The starting design was a 66-residue minibinder with three helices, set against a bacterial phosphomevalonate dehydratase small subunit-like domain-containing protein. Every structure and binding effect described here was computed rather than measured.

Target sequence: MSAVILTARHALGRVVEGLALVAHDGFSARYDLDRIAGVFSRPTHALAGQSYVDRILVLDTAKGGVATAWMLHEMQSRGVVPRAIVLNTVNPILAQGAAFGGVTLLAGFDVDVTAAVAHGATLRLDPARRTLEVLAAPG

Starting binder sequence: NEEEEEEEEEEIREELEKEEKKELKDFGMSEEMLKIMKRKRKTLVKIVANFNHGVVEESLQEEFLQ

Co-folded model of the target and the binder:
């Protein structure tokens, strides 16, 4: 398999590997998720019905802020937290939420990351190198 | 340089405080979380600044968990 490695401009967290959920759509912990069941719950979200637990979310952008920090922290304490979030663009304040939630965060790419990564791929994220590597194609 | 870093950190601090006031007023942010955020404010500001410049250093993330 040809190696696919993308470099993010911004990174936080630890090295993780996991299954990618990919959509050209947003991330709002408050509005898009059922944070008890651990699924995307907004009916109009492209990932509606899918579990985000322990997944690497590859999405367009996120609404960052203090509320996201609360929700990621609560999700981690309940065991229903994503493993990582990967975004085309982000408000840097989301970094505090990722830190509270123990969620690896990569953001800012020269390409549309939601087009470059296949839904269901297996990824490795290395924040120290700011890299996203596709380890395996879906299925 | 240090002067530009201090100015950026102050801007980040102001934005975090503004967001916290808005969340408390509009949505009833948990008082427990507010206390934690105030206690960790200095480290959170540095995490946001580090992230904005690239990679958040591992030592800073470890300090945050203390």
């Amino acid at each position: 398999m040809s190696a696919v490695i993308l470099t993010a401009r911004h990174a936080l967290g630890r090295v993780v590997e996991g299954l990618a959920l990919v959509a050209h759509d947003g991330f709002s912990a408050r509005y898009d998720l059922d944070r008890i069941a651990g699924v995307f719950s907004r009916p109009t979200h492209a990932l509606a019905g899918q579990s985000y637990v322990d997944r690497i979310l590859v999405l367009d952008t996120a609404k960052g802020g203090v509320a996201t920090a609360w929700m990621l922290h609560e999700m981690q304490s309940r065991g229903v937290v994503p493993r990582a979030i990967v975004l085309n663009t982000v408000n840097p304040i989301l970094a505090q939420g990722a830190a509270f939630g123990g969620v690896t965060l990569l953001a800012g790419f020269d390409v549309d990351v939601t087009a470059a990564v296949a839904h269901g791929a297996t990824l490795r994220l290395d924040p120290a190198r700011r890299t996203l590597e596709v380890l395996a194609a879906p299925g | 340089n240090e002067e530009e870093e201090e100015e950026e950190e102050e801007e980040i601090r102001e934005e975090l405080e503004k967001e916290e006031k808005k969340e408390l007023k509009d949505f009833g942010m948990s008082e427990e979380m507010l206390k934690i955020m105030k206690r960790k404010r200095k480290t959170l500001v540095k995490i946001v600044a580090n992230f904005n410049h690239g990679v958040v250093e591992e030592s800073l993330q470890e300090e945050f968990l203390q």

Helix 1 rested E15 and L16 on target I93, and E19 and E20 on target V66, while its E23 formed a salt bridge with target R30. In the following loop, M29 lay against target V66 and W70. Helix 2 ran across the site: M33, I36, M37 and L44 gathered around target F100, I47 met target A95, V48 covered target P92 and I93, and F51 sat among target H10, A11, L12, V90, P92, A95 and L105. In the next loop, G54 and V56 made backbone hydrogen bonds with target A11. Helix 3 brought Q61 to the backbone of target G13, and F64 to target A99 and F100.

The first mutant carried V55I, and its predicted binding outcome, with the starting design as the running best, was a loss. Valine in this loop had leaned on target R130, whereas isoleucine only grazed target A11. Its binder neighbours found new contacts, including a hydrogen bond from G54 to target R130, but helix 1 lost packing on target I93 and V66. The extra carbon may have shifted how the whole binder sat.

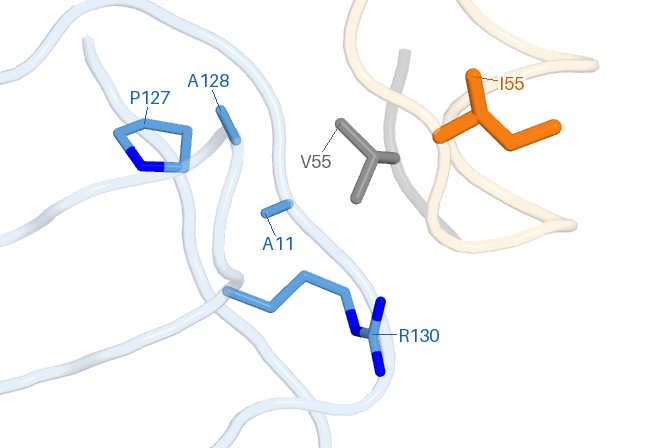
V55I, with the old side chain in gray, the new one in orange, and target A11, P127, A128 and R130 in blue. Dashes in these pictures mark polar contacts in a single prediction; the discussion ignores those that don't recur across predictions.

Binding was evaluated for I47F with F64L, which hurt it greatly in the prediction. Binder I47 had touched target A95, and F64 had covered target A99 and F100. The mutant could not be placed reliably on the target. A ring at position 47 may have crowded the interface, though the two mutations were not separated here.

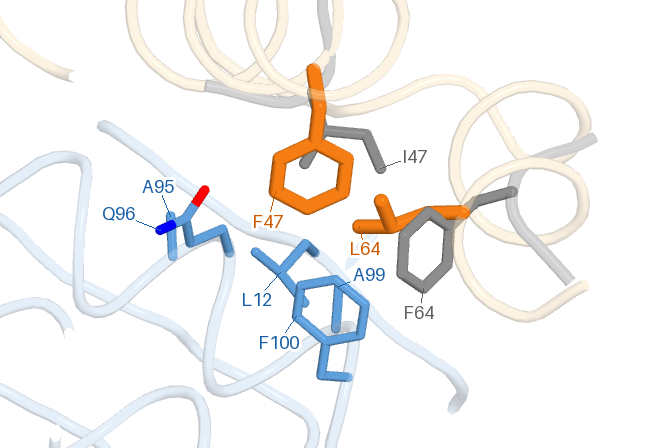
I47F and F64L near target L12, A95, Q96, A99 and F100.

By the model's reckoning, the G28Q mutant was about as good a binder as the running best. The loop glycine had only brushed target W70, and glutamine reached over to target R30. The added contact brought no evident benefit, and glycine stayed.

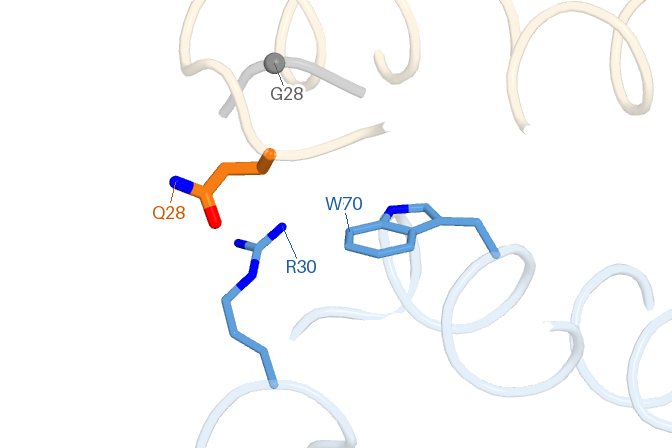
G28Q beside target R30 and W70.

For M29F, I47S and N52V together, the predicted outcome against the running best was a large loss. Binder M29 had lain on target V66 and W70, I47 on target A95, and N52 on target P92, with a backbone hydrogen bond to target H10. No dependable bound arrangement emerged, so the damage could not be traced to any one site.

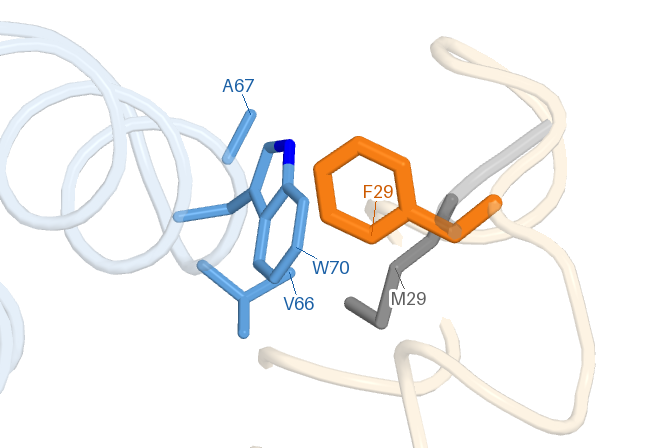
M29F with target V66, A67 and W70.

The combination of E19K, E20V and F64W was evaluated next and badly hurt predicted binding. Both glutamates had rested on target V66, and F64 on target A99 and F100; where their replacements sat was uncertain. The changed charge of helix 1, valine's weak preference for helices and tryptophan's bulk were all possible causes.

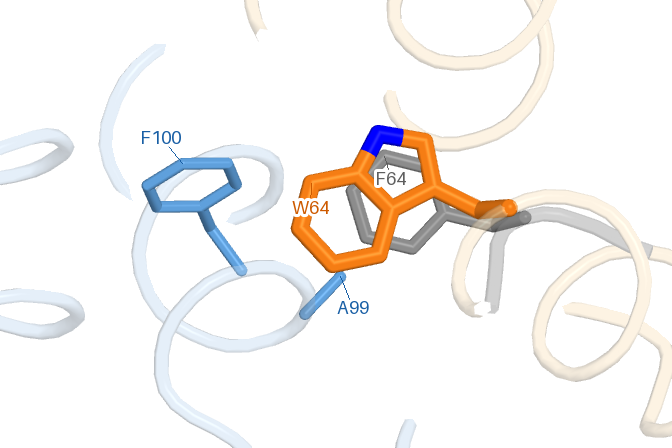
F64W next to target A99 and F100.

The model rated F51K a far weaker binder than the running best. Phenylalanine had filled a largely nonpolar pocket lined by target A11, L12, V90, P92, A95 and L105, and with lysine the binder found no convincing position. Burying a charge there would be costly, and a flexible chain probably could not replace the broad face of the ring.

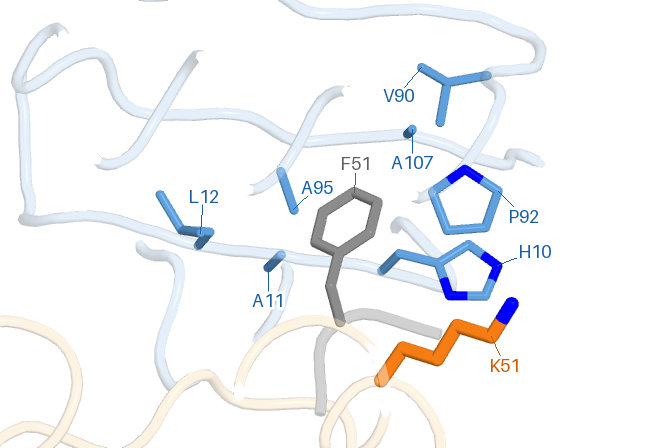
F51K laid onto the earlier design's pose, among target H10, A11, L12, V90, P92, A95 and A107.

The computed outcome for L16Q, I36V and I47L, relative to the running best, was a loss. Position 16 gave up target I93 and only skimmed target Q96, V36 still reached target F100, and L47 failed to keep the contact with target A95. Binder E15 also left target I93, and the salt bridge from E23 to target R30 disappeared. Thinner packing at several sites plausibly contributed.

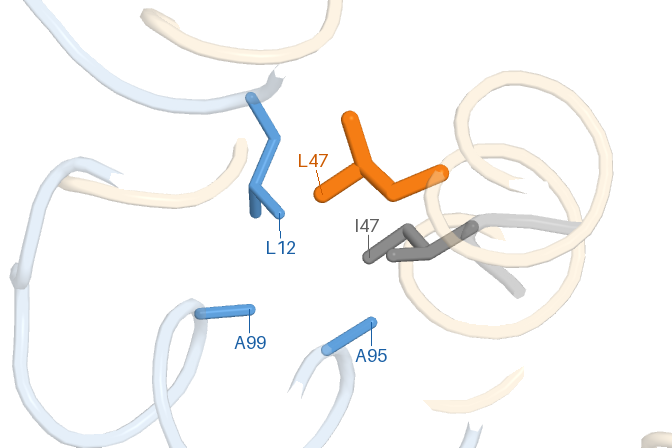
I47L near target L12, A95 and A99.

Binding was modelled for F51H, which hurt it severely. Histidine kept an aromatic ring where phenylalanine had nestled between target L12, P92 and L105, yet the complex could not be predicted with confidence. Histidine is smaller and more polar, so this result and the lysine one suggested that the pocket needed nonpolar bulk.

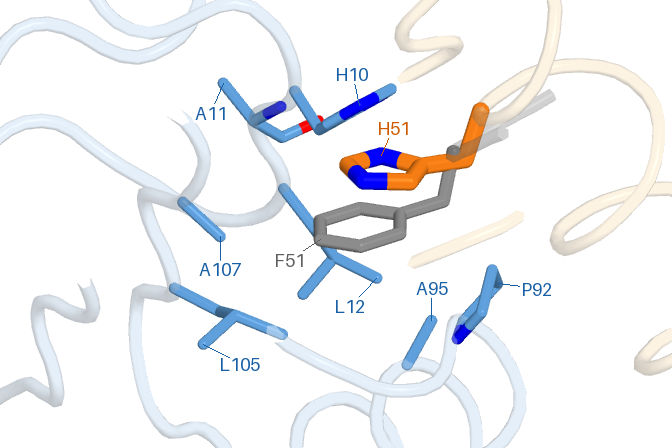
F51H laid onto the earlier design's pose, with target H10, A11, L12, P92, A95, L105 and A107.

The double mutant I47D and V48D was predicted to bind far more weakly than the running best. The original side chains had covered target A95, P92 and I93, and the mutant had no reliable placement. That nonpolar surface offers a carboxylate little in exchange for its water, and adjacent aspartates may also have destabilized helix 2.

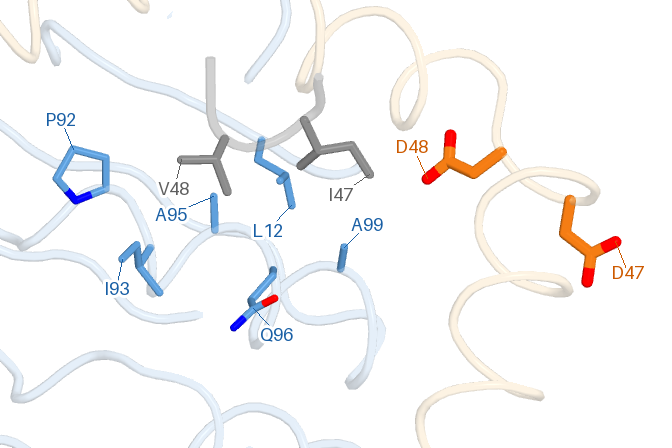
V48D and I47D laid onto the earlier design's pose, near target L12, P92, I93, A95, Q96 and A99.

With M29Y, I36A and F51T, the computed binding outcome was a large loss. The mutations altered the residues facing target V66 and W70, target F100, and the pocket by target L12, respectively, and left no trustworthy model of the complex. Removing F51 was a likely contributor, given the single mutants there, but the other changes could have added to the cost.

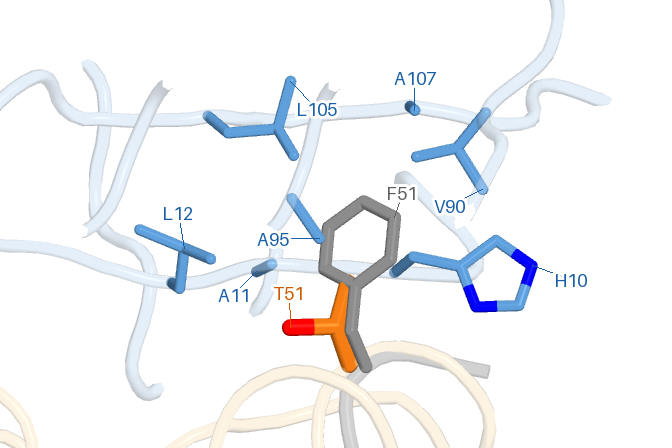
F51T among target H10, A11, L12, V90, A95, L105 and A107.

Binding was evaluated for L16F with F64L, which neither helped nor hurt in the prediction. F16 kept target I93 and extended to target V66 and Q96, while L64 retained target A99 and F100. Elsewhere, binder K40 gained target F100 as L44 lost it, and V48 reached target Q96. The pair was not kept, but its tolerance of leucine at 64 cast suspicion on I47F in the earlier pairing.

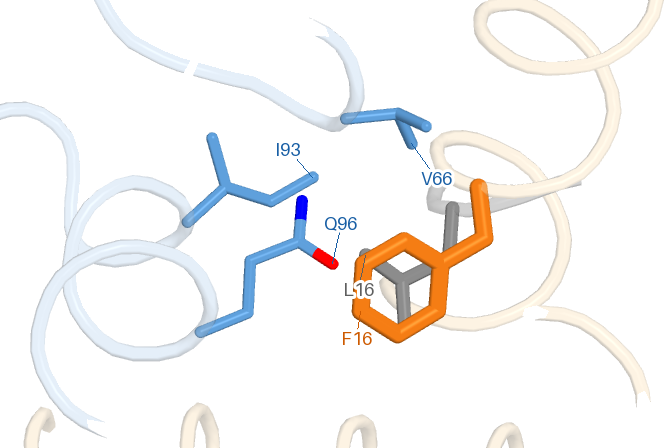
L16F with target V66, I93 and Q96.

By the model's reckoning, M33F made a stronger binder than the running best. Methionine, early in helix 2, had touched target W70, H73 and F100. Phenylalanine held these and added target A69, while binder E23 gained a hydrogen bond to target W70. A rigid ring probably fitted this aromatic cluster better than a flexible chain did. This mutant became the running best.

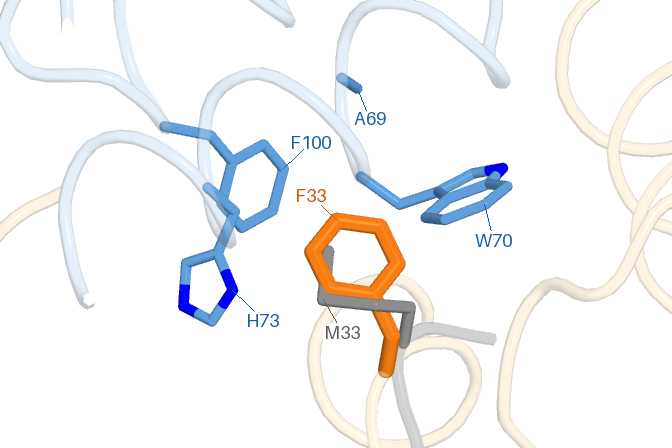
M33F among target A69, W70, H73 and F100.

Compared with that new running best, the predicted outcome for Q61L was a wash. The helix 3 glutamine had hydrogen-bonded to the backbone of target G13, and leucine lay against target L12 instead. The polar and nonpolar contacts seemed to be of similar worth, and the running best was unchanged.

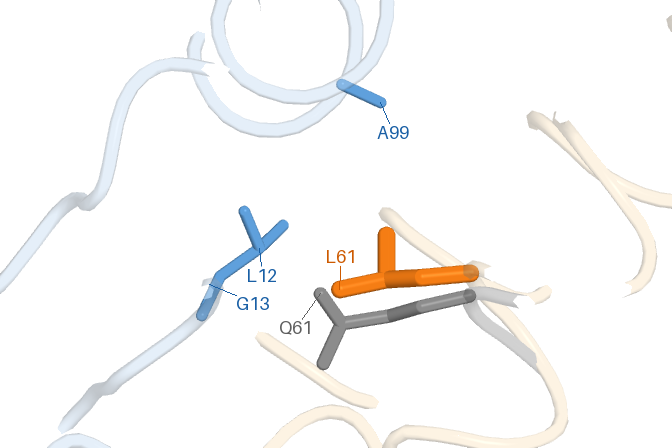
Q61L near target L12, G13 and A99.

When F33S was evaluated, it sharply reduced predicted binding. Serine kept target W70 but lost target A69, H73 and F100. Although binder I47 picked up target A99, L44 left target F100, and hydrogen bonds from E19 to target V66 and from N52 to target H10 vanished. A small polar group apparently left the aromatic cluster unfilled and loosened distant parts of the interface.

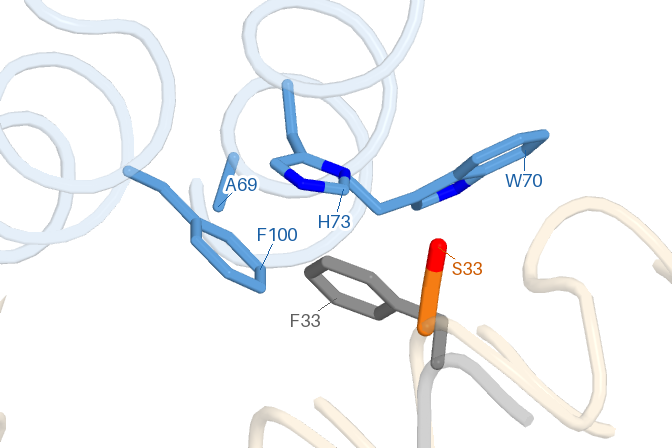
F33S with target A69, W70, H73 and F100.

The model judged the mutant with S30P and I36L a stronger binder than the running best. The loop serine had made no lasting target contact, whereas proline settled against target W70. Leucine at 36 kept target F100 and added target H73. Better coverage of the aromatic cluster seemed to outweigh the packing lost by E15, E19 and E20 in helix 1. Both mutations were carried forward with F33, their separate contributions unknown.

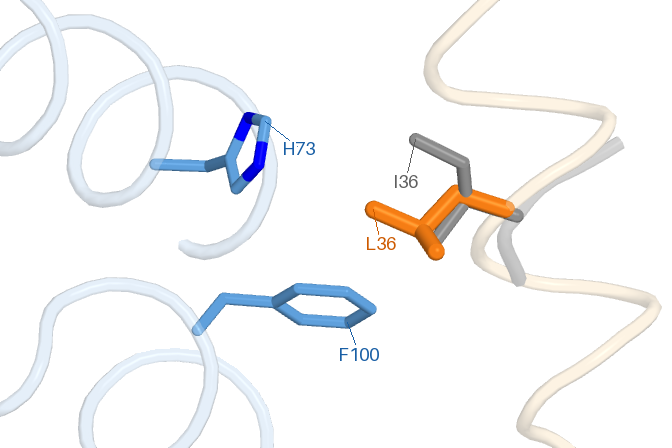
I36L beside target H73 and F100.

The predicted binding outcome for V45A, set against the running best, was a loss. Neither side chain at this helix 2 position held a steady contact with the target, so direct contacts did not explain it. Binder E23 lost its salt bridge to target R30 and bonded to the backbone of target A67, while F27 moved onto target A67 and W70. Valine may have helped hold the binder's helices in position.

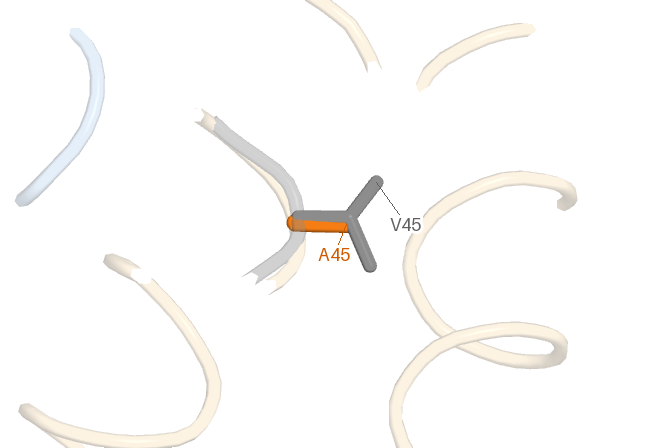
V45A, with no target residue close enough to be drawn.

Binding was evaluated for M37L, V48I and Q61L, which together helped it in the prediction. L37 kept target F100 but released target V66, which binder E20 touched again. I48 covered target P92 and I93 with a larger side chain than valine, and L61 again exchanged the bond to target G13 for contact with target L12. Since Q61L alone had been neutral, the gain may have come from helix 2 or from the combination. All three entered the running best.

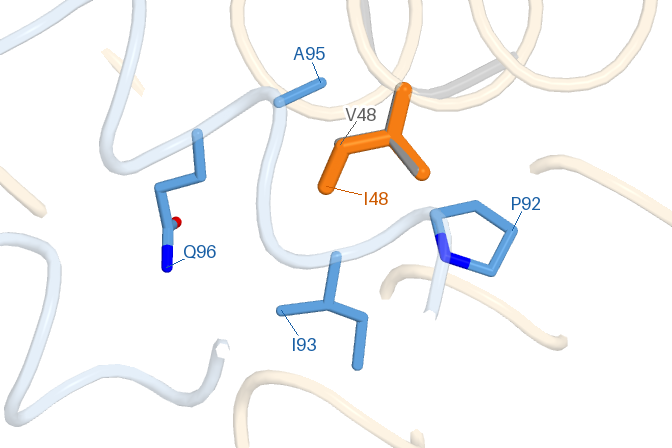
V48I near target P92, I93, A95 and Q96.

The mutant with E19M, V45A and N52A was computed to be a weaker binder than the running best. Position 19 moved from target G65 to target I93, and binder E20 lost target V66. A52 preserved both the contact with target P92 and the hydrogen bond to target H10, which used the backbone. A45 still had no stable target contact, but its earlier cost made it a plausible cause.

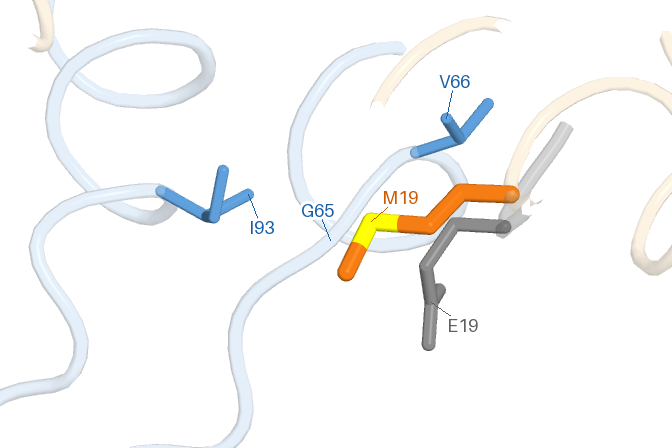
E19M with target G65, V66 and I93.

For V45A with L65H, the predicted outcome against the running best was a large loss. Neither original residue had steadily engaged the target. H65, in helix 3, made only glancing contact with target A99, A45 gained nothing, and binder L16 lost target I93. These small shifts hardly explained so large a drop; disturbed packing within the binder was one possibility.

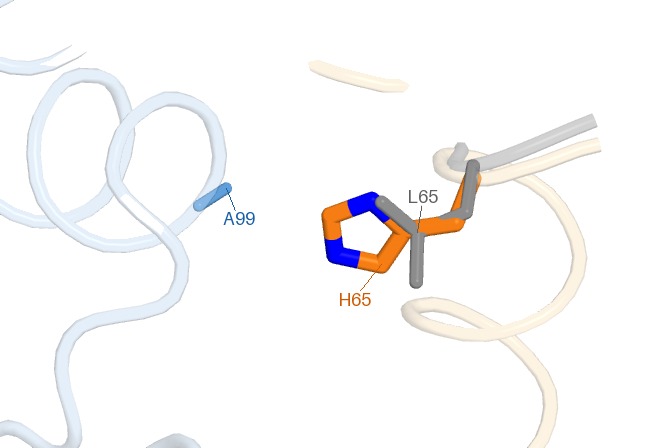
L65H beside target A99.

The best design overall carried S30P, M33F, I36L, M37L, V48I and Q61L. It was predicted to bind far better than the starting design, and its interface was modelled with confidence.

Final binder sequence: NEEEEEEEEEEIREELEKEEKKELKDFGMPEEFLKLLKRKRKTLVKIIANFNHGVVEESLLEEFLQ

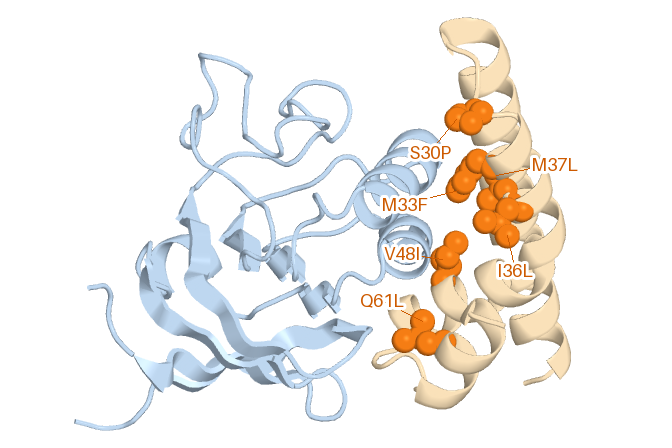
The whole final complex, with the target in pale blue, the binder in pale orange and the side chains that differ from the start as orange spheres.

Taken together, the predictions favored a binder whose helix 2 filled two mostly nonpolar sites with phenylalanines: F51 in the pocket around target L12, V90, P92 and L105, and F33 against target A69, W70, H73 and F100. Around those rings they favored further nonpolar cover, judged in combinations, with P30 on target W70, L36 and L37 on target F100, and I48 on target P92 and I93. The best design also retained the salt bridge from E23 to target R30 and the backbone hydrogen bonds from F51, N52, G54 and V56 to target H10 and A11. Binder position 61 accepted either glutamine or leucine.

The predictions argued against small or polar replacements for the two rings, such as serine at 33 and histidine or lysine at 51, and against paired acidic residues at 47 and 48. Every mutant that replaced I47 fared worse, although each carried other mutations too. They also favored keeping valine at 55, where even isoleucine was costly, and at 45, where trimming the side chain weakened predicted binding despite its having no steady contact with the target.